Biochemist: What is the target, and where on it does the binder sit? The binder is a nanobody, and both chains are numbered sequentially from their first residue, not by an antibody scheme.
Target sequence: MSSHKKLTKRFSRRNGPKKMLIKGLLVNLINNESIVTTKSKAFEIKRHFDKSITLAKKNDLNSLRILIARLSNKDAAIKLVKDIAPKFQTRNGGYTSVVKMPNRQGDNSPMALIKII
Starting nanobody: QVQLAESGGGLVQAGGSLRLSCAASGRNIRVNSLGWFRQAPGKERDFVAGIRYLFGLEYYADSVKGRFTITRDNYKNTLYLQMDSLKPEDTAVYYCKGQIRDLSTGKYFDVWGQGTLVTVSS

Predicted structure:
Amino acid sequence: MSSHKKLTKRFSRRNGPKKMLIKGLLVNLINNESIVTTKSKAFEIKRHFDKSITLAKKNDLNSLRILIARLSNKDAAIKLVKDIAPKFQTRNGGYTSVVKMPNRQGDNSPMALIKII
Amino acid sequence: QVQLAESGGGLVQAGGSLRLSCAASGRNIRVNSLGWFRQAPGKERDFVAGIRYLFGLEYYADSVKGRFTITRDNYKNTLYLQMDSLKPEDTAVYYCKGQIRDLSTGKYFDVWGQGTLVTVSS
Repeated sequence: MSSHKKLTKRFSRRNGPKKMLIKGLLVNLINNESIVTTKSKAFEIKRHFDKSITLAKKNDLNSLRILIARLSNKDAAIKLVKDIAPKFQTRNGGYTSVVKMPNRQGDNSPMALIKII
Repeated sequence: QVQLAESGGGLVQAGGSLRLSCAASGRNIRVNSLGWFRQAPGKERDFVAGIRYLFGLEYYADSVKGRFTITRDNYKNTLYLQMDSLKPEDTAVYYCKGQIRDLSTGKYFDVWGQGTLVTVSS
């Protein structure tokens, strides 16, 4: 039996690999407060992180539950609401910085450091 | 309609104490957080101390740790700021800020009090 059916079925049904990768990188940013990734992923993560902080600032059970669902990670959502969002109560937007890094050896991909400020 | 009423400001000598209160009132609301901010002339409004009710955690600016203490009276929806060992640099208008959820609409909004002046003289 062809292996194409299994691979296609699993890959399709588990959503795009990019969505899962971005979610995992977002959780890593929350847990480690900085990550190095490609420049394009860093900007995508920045957008999602800013939305997540805005929601986390609301500080209630409803917003926490939405964050847990979006991050697929309860501990990261709790850290965002409990430890990270309080730092930004007087700020609207601009919760991360993105700084260019040397291109990745091998494929010469443009890289960036994204960090929570 | 939600209102925050501050009181307890005034003139005090350095080393003295004041106690501010912030009472939140309104129908069909949940107060998600209450906090104290202060604004000296020509400066931005700076965070002082507050509570975020979901986890019951208290937060203090580094400049006031060990000198200022918040306490709460959940029955009156009131947050108190006990200010001890006051210094001239604590002189500011002190504002209460609340993060509110309107339970009838589900909408979130912030509300500020009108402010109370604290003057610390040398």

Structural biologist: The target is L17, a protein of the large subunit of the bacterial ribosome, here from Pseudobdellovibrionaceae. The site combines helix residues with nearby loops. Target L61, L64, I78 and V81 offer greasy surface, K57, K58, K82 and K87 bring positive charge, and D60 is the acidic residue. N59, N62, Q89 and T90 add polar groups, and P86 a rigid nonpolar one. The structures are models, and whether each swap helps or hurts binding is likewise a computed prediction that no measurement has confirmed.

Biochemist: Trial 1 is a single swap in CDR3, Y108R. What does Y108 do in the starting design, and what follows?

Structural biologist: Y108 packs against target K58 and D60 and hydrogen-bonds to D60 and N62. With arginine there, the modelled interface deteriorates badly, and the model finds no dependable placement for the nanobody. Arginine could suit D60, but it also brings positive charge close to K58 and gives up the aromatic ring, which probably costs more. The starting design stays the baseline.

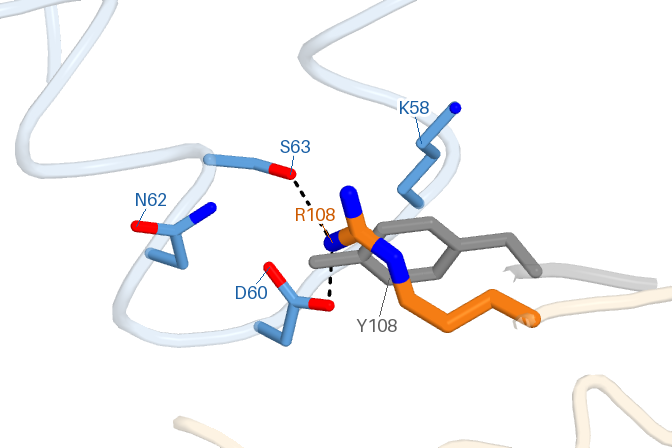
Close-up of Y108R, old side chain gray and new one orange, with target K58, D60, N62 and S63 in blue. Here and below, any dashes link polar atoms that lie close in one sampled model; some don't hold up in repeat predictions, and the text doesn't count them.

Biochemist: Trial 2 pairs two CDR2 swaps, L57G and Y59L. What are those residues touching?

Structural biologist: L57 packs on target K82. Y59 packs on P86, and its side chain hydrogen-bonds to the backbone of K82. The modelled interface deteriorates badly with both swaps in, leaving no trustworthy pose. Glycine has no side chain to pack, and leucine cannot hydrogen-bond as tyrosine does, so either loss could matter; the pair does not say which. The baseline is unchanged.

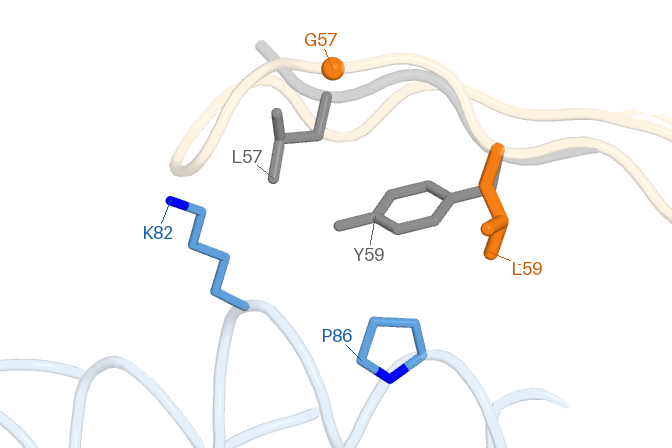
Close-up of L57G and Y59L, the variant laid onto the earlier design's pose, with target K82 and P86 drawn.

Biochemist: Trial 3 stays in CDR2 with L54F and F55Y, one gaining a ring and the other a hydroxyl.

Structural biologist: L54 packs on target N59, D60, L61 and L64, while F55 packs on I78, V81 and K82. Together the swaps make the modelled interface deteriorate badly, and the binding position is lost. The likely trouble is a bulkier side chain at 54, a polar hydroxyl near greasy residues at 55, or both. Neither swap is kept.

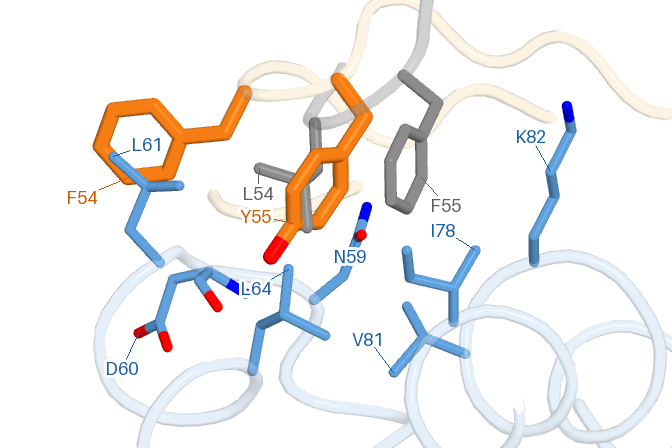
Close-up of L54F and F55Y, with target N59, D60, L61, L64, I78, V81 and K82 drawn.

Biochemist: Trial 4 joins N32T in CDR1 to Y108I in CDR3. What is at stake at N32?

Structural biologist: A good deal. The N32 side chain hydrogen-bonds to D60 and to the backbone of K58, its own backbone hydrogen-bonds to N59, and it packs on N59. Y108 has the contacts described in trial 1. The modelled interface again deteriorates badly, with no reliable pose. Isoleucine cannot replace tyrosine's hydrogen bonds to D60 and N62, a plausible part of the loss, though the share due to N32T is unknown. The starting design remains the baseline.

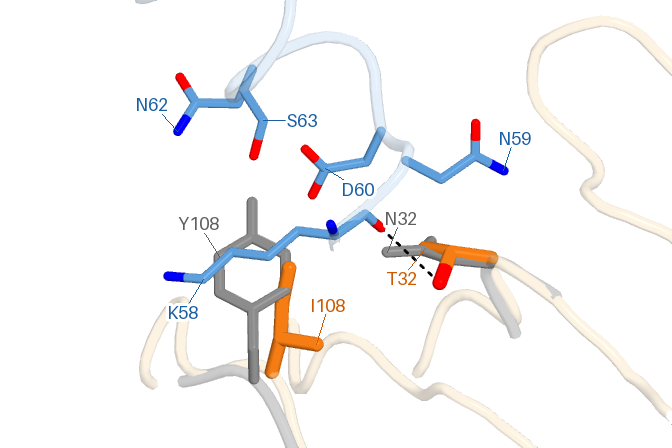
Close-up of N32T and Y108I, with target K58, N59, D60, N62 and S63 drawn.

Biochemist: Trial 5 makes two CDR2 swaps, R52K and L57N. R52 hydrogen-bonds to target N59 and to the backbones of A56 and V81, and packs on N59 and P86; L57 packs on K82.

Structural biologist: Here the modelled interface improves, and both swaps are carried forward. K52 hydrogen-bonds to the backbone of K58 and packs on N59. N57 hydrogen-bonds to N59 and to the backbone of K82. The pose shifts: Y59 gains a hydrogen bond to N59 and packing on Q89, while N32 loses its hydrogen bonds to N59 and the K58 backbone. Asparagine's ability to hydrogen-bond, where leucine could only pack, may help, but the swaps arrive together and cannot be credited separately.

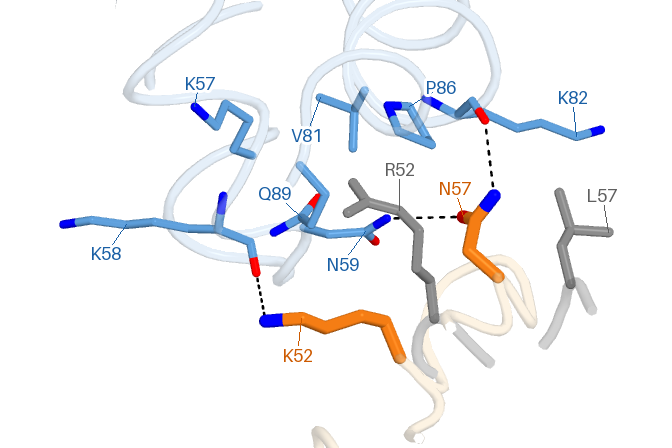
Close-up of R52K and L57N, with target K57, K58, N59, V81, K82, P86 and Q89 drawn.

Biochemist: So the baseline now has K52 and N57. Trial 6 tries K52R with F55E. F55 still packs on I78, V81 and K82.

Structural biologist: The modelled interface deteriorates badly, and no convincing pose survives. Glutamate might attract K82, but it also sets a charge against the greasy I78 and V81, which is the likelier problem. This pair alone cannot rule out K52R as the cause. The baseline keeps K52 and F55.

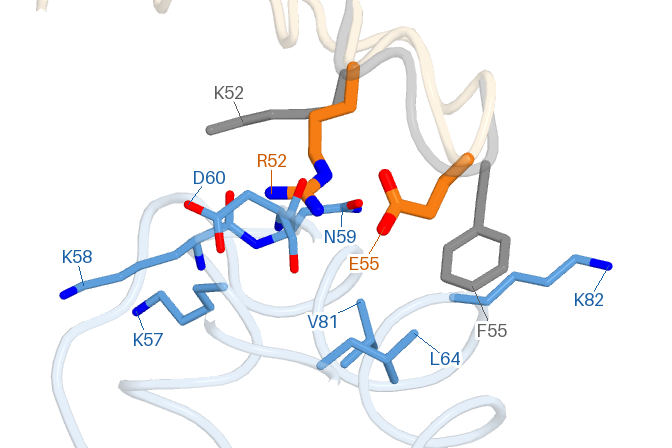
Close-up of K52R and F55E, the variant laid onto the earlier design's pose, with target K57, K58, N59, D60, L64, V81 and K82 drawn.

Biochemist: Trial 7 takes K52R by itself. K52 is hydrogen-bonding to the K58 backbone and packing on N59.

Structural biologist: The modelled interface holds level, so K52 stays in the baseline. R52 hydrogen-bonds to the backbones of A56 and V81 and packs on N59 and P86. The pose shifts, N32 regains its hydrogen bonds to N59 and the K58 backbone, and N57 loses its own to N59 and the K82 backbone. Gains and losses seem to offset each other. Since arginine alone is tolerated, suspicion for trial 6 falls on F55E.

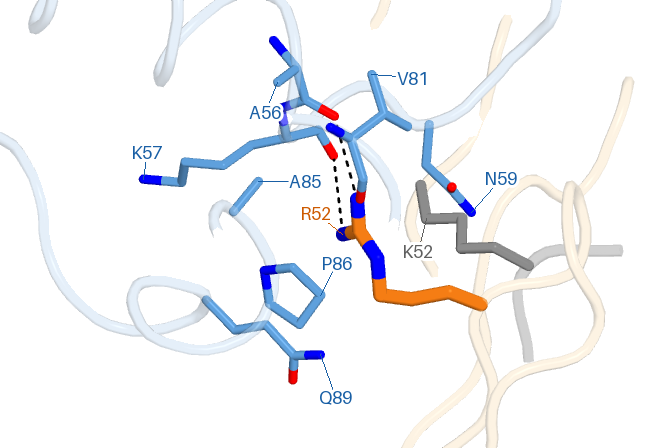
Close-up of K52R, with target A56, K57, N59, V81, A85, P86 and Q89 drawn.

Biochemist: Trial 8 combines K52N with Y59F, which removes only a hydroxyl at 59.

Structural biologist: In this baseline Y59 hydrogen-bonds to N59 and packs on P86 and Q89, and K52 has the contacts just described. With both swaps the modelled interface deteriorates badly, and the nanobody has no settled position. Phenylalanine keeps the ring but cannot make the hydrogen bond, and asparagine is shorter than lysine. Either could contribute, and the trial does not separate them. Neither goes forward.

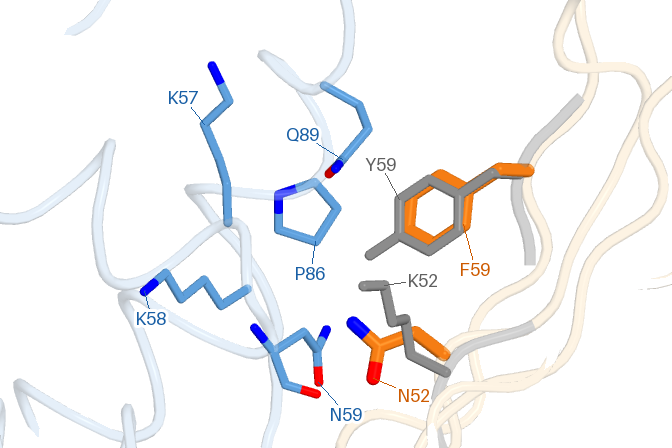
Close-up of K52N and Y59F, the variant laid onto the earlier design's pose, with target K57, K58, N59, P86 and Q89 drawn.

Biochemist: Trial 9 makes two positions greasier, K52I and N57L. N57 is hydrogen-bonding to N59 and to the K82 backbone.

Structural biologist: The modelled interface deteriorates badly, without a credible pose. Both new side chains are nonpolar and cannot form the hydrogen bonds that K52 and N57 make, a reasonable explanation for the pair but not for either alone. The baseline stands.

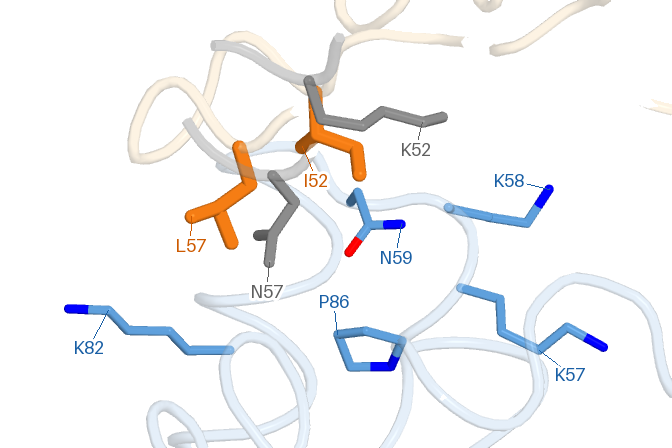
Close-up of K52I and N57L, with target K57, K58, N59, K82 and P86 drawn.

Biochemist: Trial 10 sets L54N in CDR2 beside Q99K in CDR3. What do they start from?

Structural biologist: L54 packs on D60, L61 and L64, while Q99 has only a marginal contact with D60. The modelled interface deteriorates badly, and the pose is no longer dependable. Asparagine is a poor match for the greasy L61 and L64, and that may be enough, but the added positive charge of K99 is not tested separately. L54 and Q99 stay.

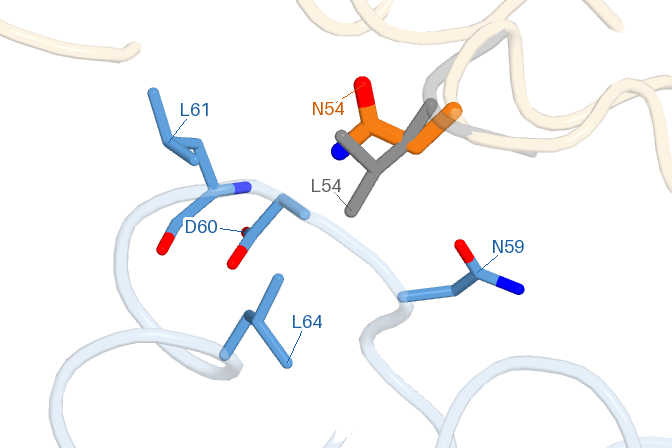
Close-up of L54N, the variant laid onto the earlier design's pose, with target N59, D60, L61 and L64 drawn.

Biochemist: Trial 11 is N57L alone, so it bears on trial 9.

Structural biologist: It does. The modelled interface deteriorates badly, and the pose is lost with this one swap. Leucine cannot supply asparagine's hydrogen bonds to N59 and the K82 backbone, the probable reason. Yet the starting design holds a pose with L57 next to R52, so leucine's fate may depend on its neighbor at 52. N57 stays in the baseline.

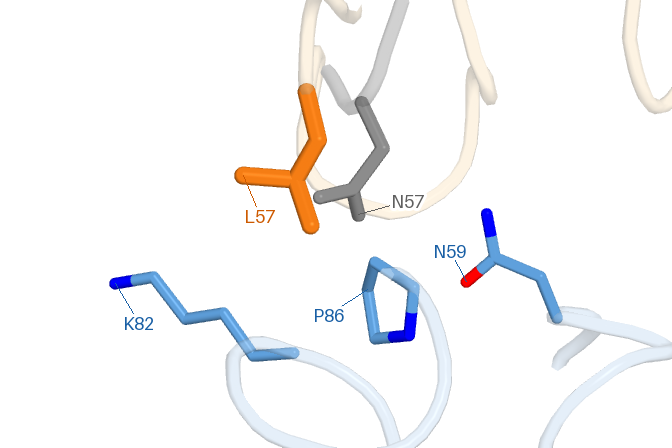
Close-up of N57L, with target N59, K82 and P86 drawn.

Biochemist: Trial 12 is F55Q alone, polar but uncharged, where F55 packs on I78, V81 and K82.

Structural biologist: The modelled interface deteriorates badly, again with no firm pose. Glutamine lacks the aromatic ring and puts a polar group against I78 and V81, so polarity seems unwelcome here even without charge. F55 is retained.

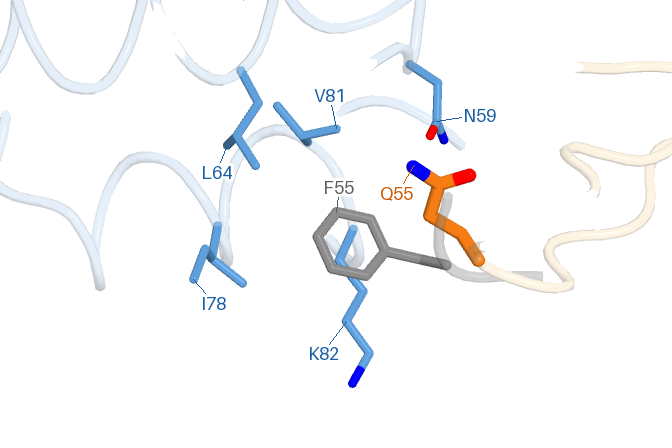
Close-up of F55Q, the variant laid onto the earlier design's pose, with target N59, L64, I78, V81 and K82 drawn.

Biochemist: Trial 13 is L54T alone, a smaller and more polar side chain facing D60, L61 and L64.

Structural biologist: The modelled interface deteriorates badly, and the model cannot place the nanobody with confidence. Threonine offers less nonpolar surface to L61 and L64, which likely weakens the packing. L54 remains.

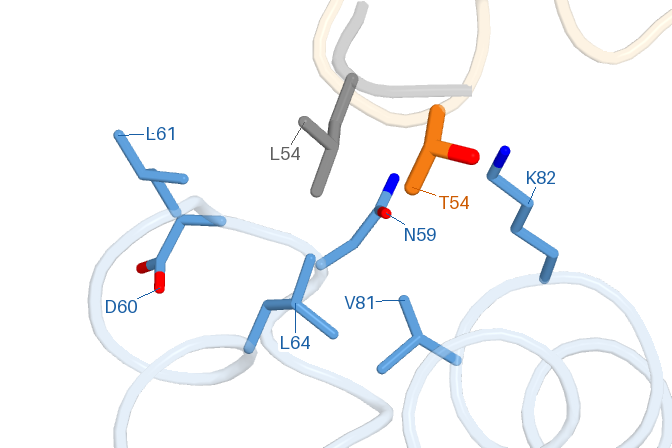
Close-up of L54T, with target N59, D60, L61, L64, V81 and K82 drawn.

Biochemist: Trial 14 goes the other way in size, with L54Y and F55W together. The old pair packs on D60, L61 and L64 from 54, and on I78, V81 and K82 from 55.

Structural biologist: The modelled interface deteriorates badly, and no stable pose emerges. Both replacements are larger than the originals, so crowding is a fair guess, though the trial cannot assign it to one position. The baseline is still the design from trial 5.

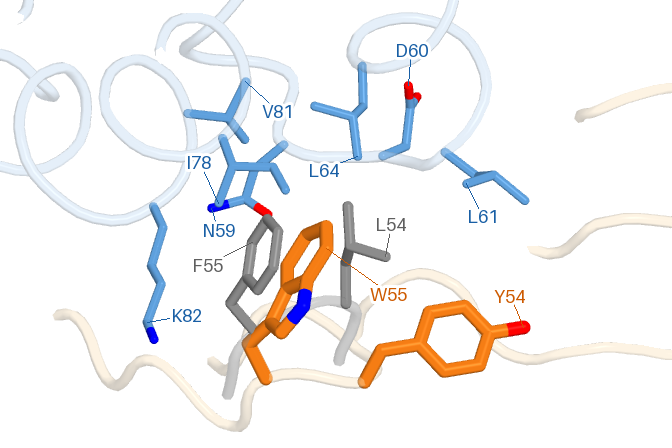
Close-up of L54Y and F55W, the variant laid onto the earlier design's pose, with target N59, D60, L61, L64, I78, V81 and K82 drawn.

Biochemist: Trial 15 moves to CDR3 with Q99M and F109Y. Q99 has its marginal contact with D60, and F109 has no lasting contact with the target.

Structural biologist: The modelled interface improves, and both swaps join the baseline. M99 now packs on K58, while Y109 still has no lasting target contact. The pose shifts: N32 recovers its hydrogen bonds to N59 and the K58 backbone, while N57 loses its own to N59 and the K82 backbone. Methionine's nonpolar side chain can lie against the carbon chain of a lysine, which may help. The contacts do not show what F109Y adds, and the two are not separated.

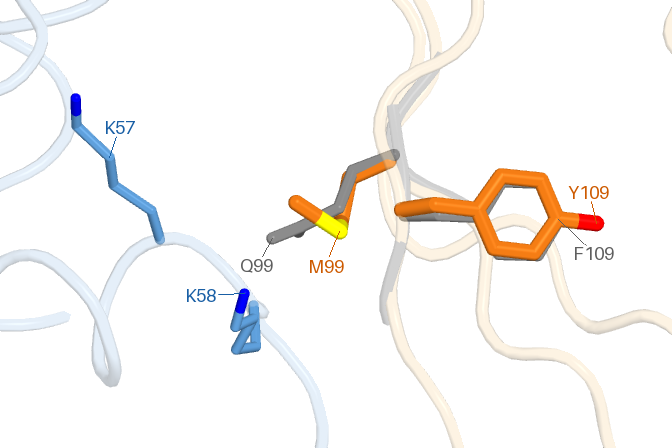
Close-up of Q99M and F109Y, the old binder laid onto the new pose, with target K57 and K58 drawn.

Biochemist: Trial 16 tests K52I with Y108D. In the new pose K52 packs on N59 and hydrogen-bonds to Q89; Y108 still packs on K58 and D60 and hydrogen-bonds to D60 and N62.

Structural biologist: The modelled interface deteriorates badly, and the binding pose becomes unreliable. Aspartate places negative charge near the target's own D60, where repulsion is likely. K52I could also contribute. The baseline keeps K52 and Y108.

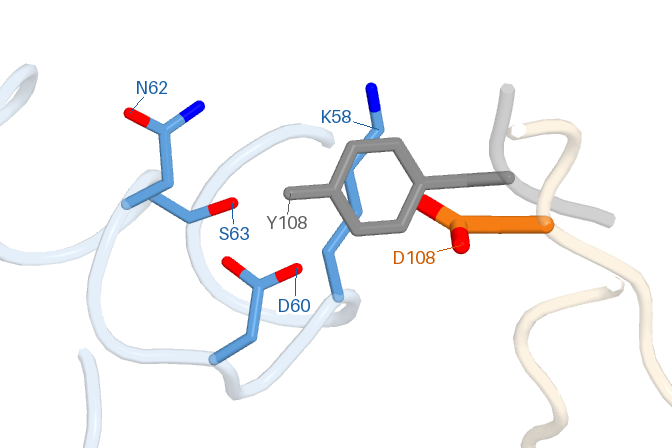
Close-up of Y108D, with target K58, D60, N62 and S63 drawn.

Biochemist: Trial 17 is M99L, one nonpolar side chain for another, where M99 packs on K58.

Structural biologist: The modelled interface holds level, and M99 stays. L99 also packs on K58, so the similar result fits a need for nonpolar contact more than for methionine itself. Elsewhere K52 gains packing on P86, while Y59 loses its hydrogen bond to the K82 backbone.

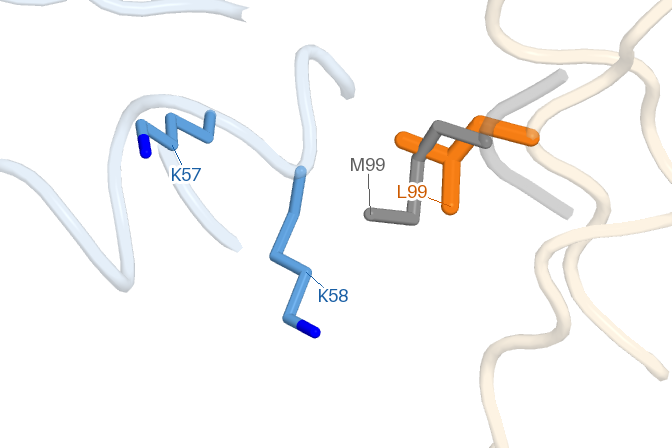
Close-up of M99L, with target K57 and K58 drawn.

Biochemist: Trial 18 is K52F alone, trading K52's charge and its hydrogen bond to Q89 for an aromatic ring.

Structural biologist: The modelled interface improves, and F52 enters the baseline. It packs on N59, P86 and Q89. Nearby, the backbone of F47 gains a hydrogen bond to T90, N57 regains one to the K82 backbone, and Y59 packs on K87 but loses its hydrogen bond to the K82 backbone. The broad nonpolar ring probably suits P86 and makes up for the lost polar contact.

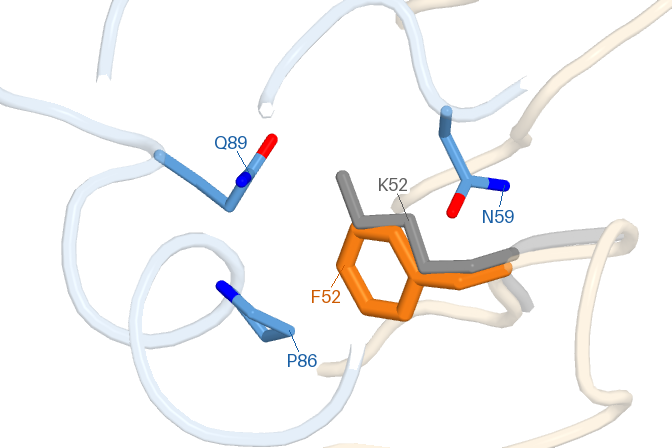
Close-up of K52F, with target N59, P86 and Q89 drawn.

Biochemist: Those are all the trials. Which design finishes best?

Structural biologist: The one from trial 18, carrying R52F, L57N, Q99M and F109Y relative to the start. Its modelled interface is far better than the starting one, and its pose is predicted with confidence.
Final nanobody: QVQLAESGGGLVQAGGSLRLSCAASGRNIRVNSLGWFRQAPGKERDFVAGIFYLFGNEYYADSVKGRFTITRDNYKNTLYLQMDSLKPEDTAVYYCKGMIRDLSTGKYYDVWGQGTLVTVSS

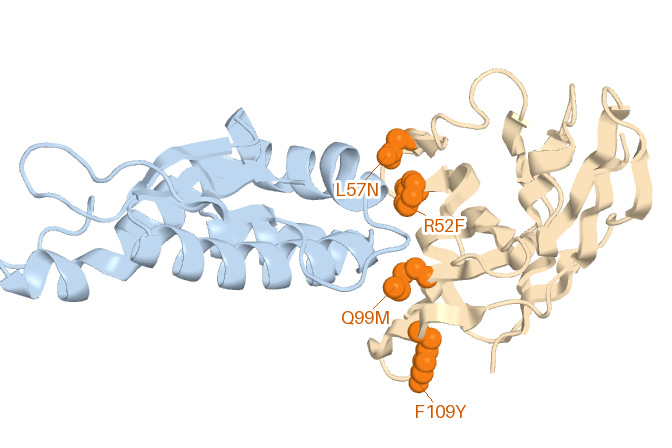
The whole final complex, target pale blue and nanobody pale orange, with side chains that differ from the start shown as orange spheres.

Biochemist: What, then, does this target want from a binder?

Structural biologist: The predictions favor nonpolar side chains of the right size at the greasy patch. Leucine at 54 serves L61 and L64, and threonine alone fails there. Phenylalanine at 55 serves I78 and V81, and glutamine alone fails. Larger or other polar replacements at these positions also fail, but only in pairs.

Around D60, they favor tyrosine at 108, which combines packing with hydrogen bonds. Arginine alone fails there; isoleucine and aspartate fail in company. N32 also bonds to D60, but its one replacement is never isolated. R101 forms a salt bridge with D60 from the start, and R30 forms one in the final model, so positive charge looks useful at those two places, though neither is tested by a swap.

Along the K82 and P86 edge, asparagine at 57 is favored over leucine in the trial 5 baseline. Tyrosine at 59 looks worth keeping, though its replacements are tried only in pairs. Position 52 is more adaptable: lysine and arginine come out level, and phenylalanine does better against P86. At 99, methionine or leucine can pack on K58.

What the predictions advise against is polar side chains facing the greasy patch, or giving up the tyrosine beside D60. For swaps made only in pairs, the blame remains shared.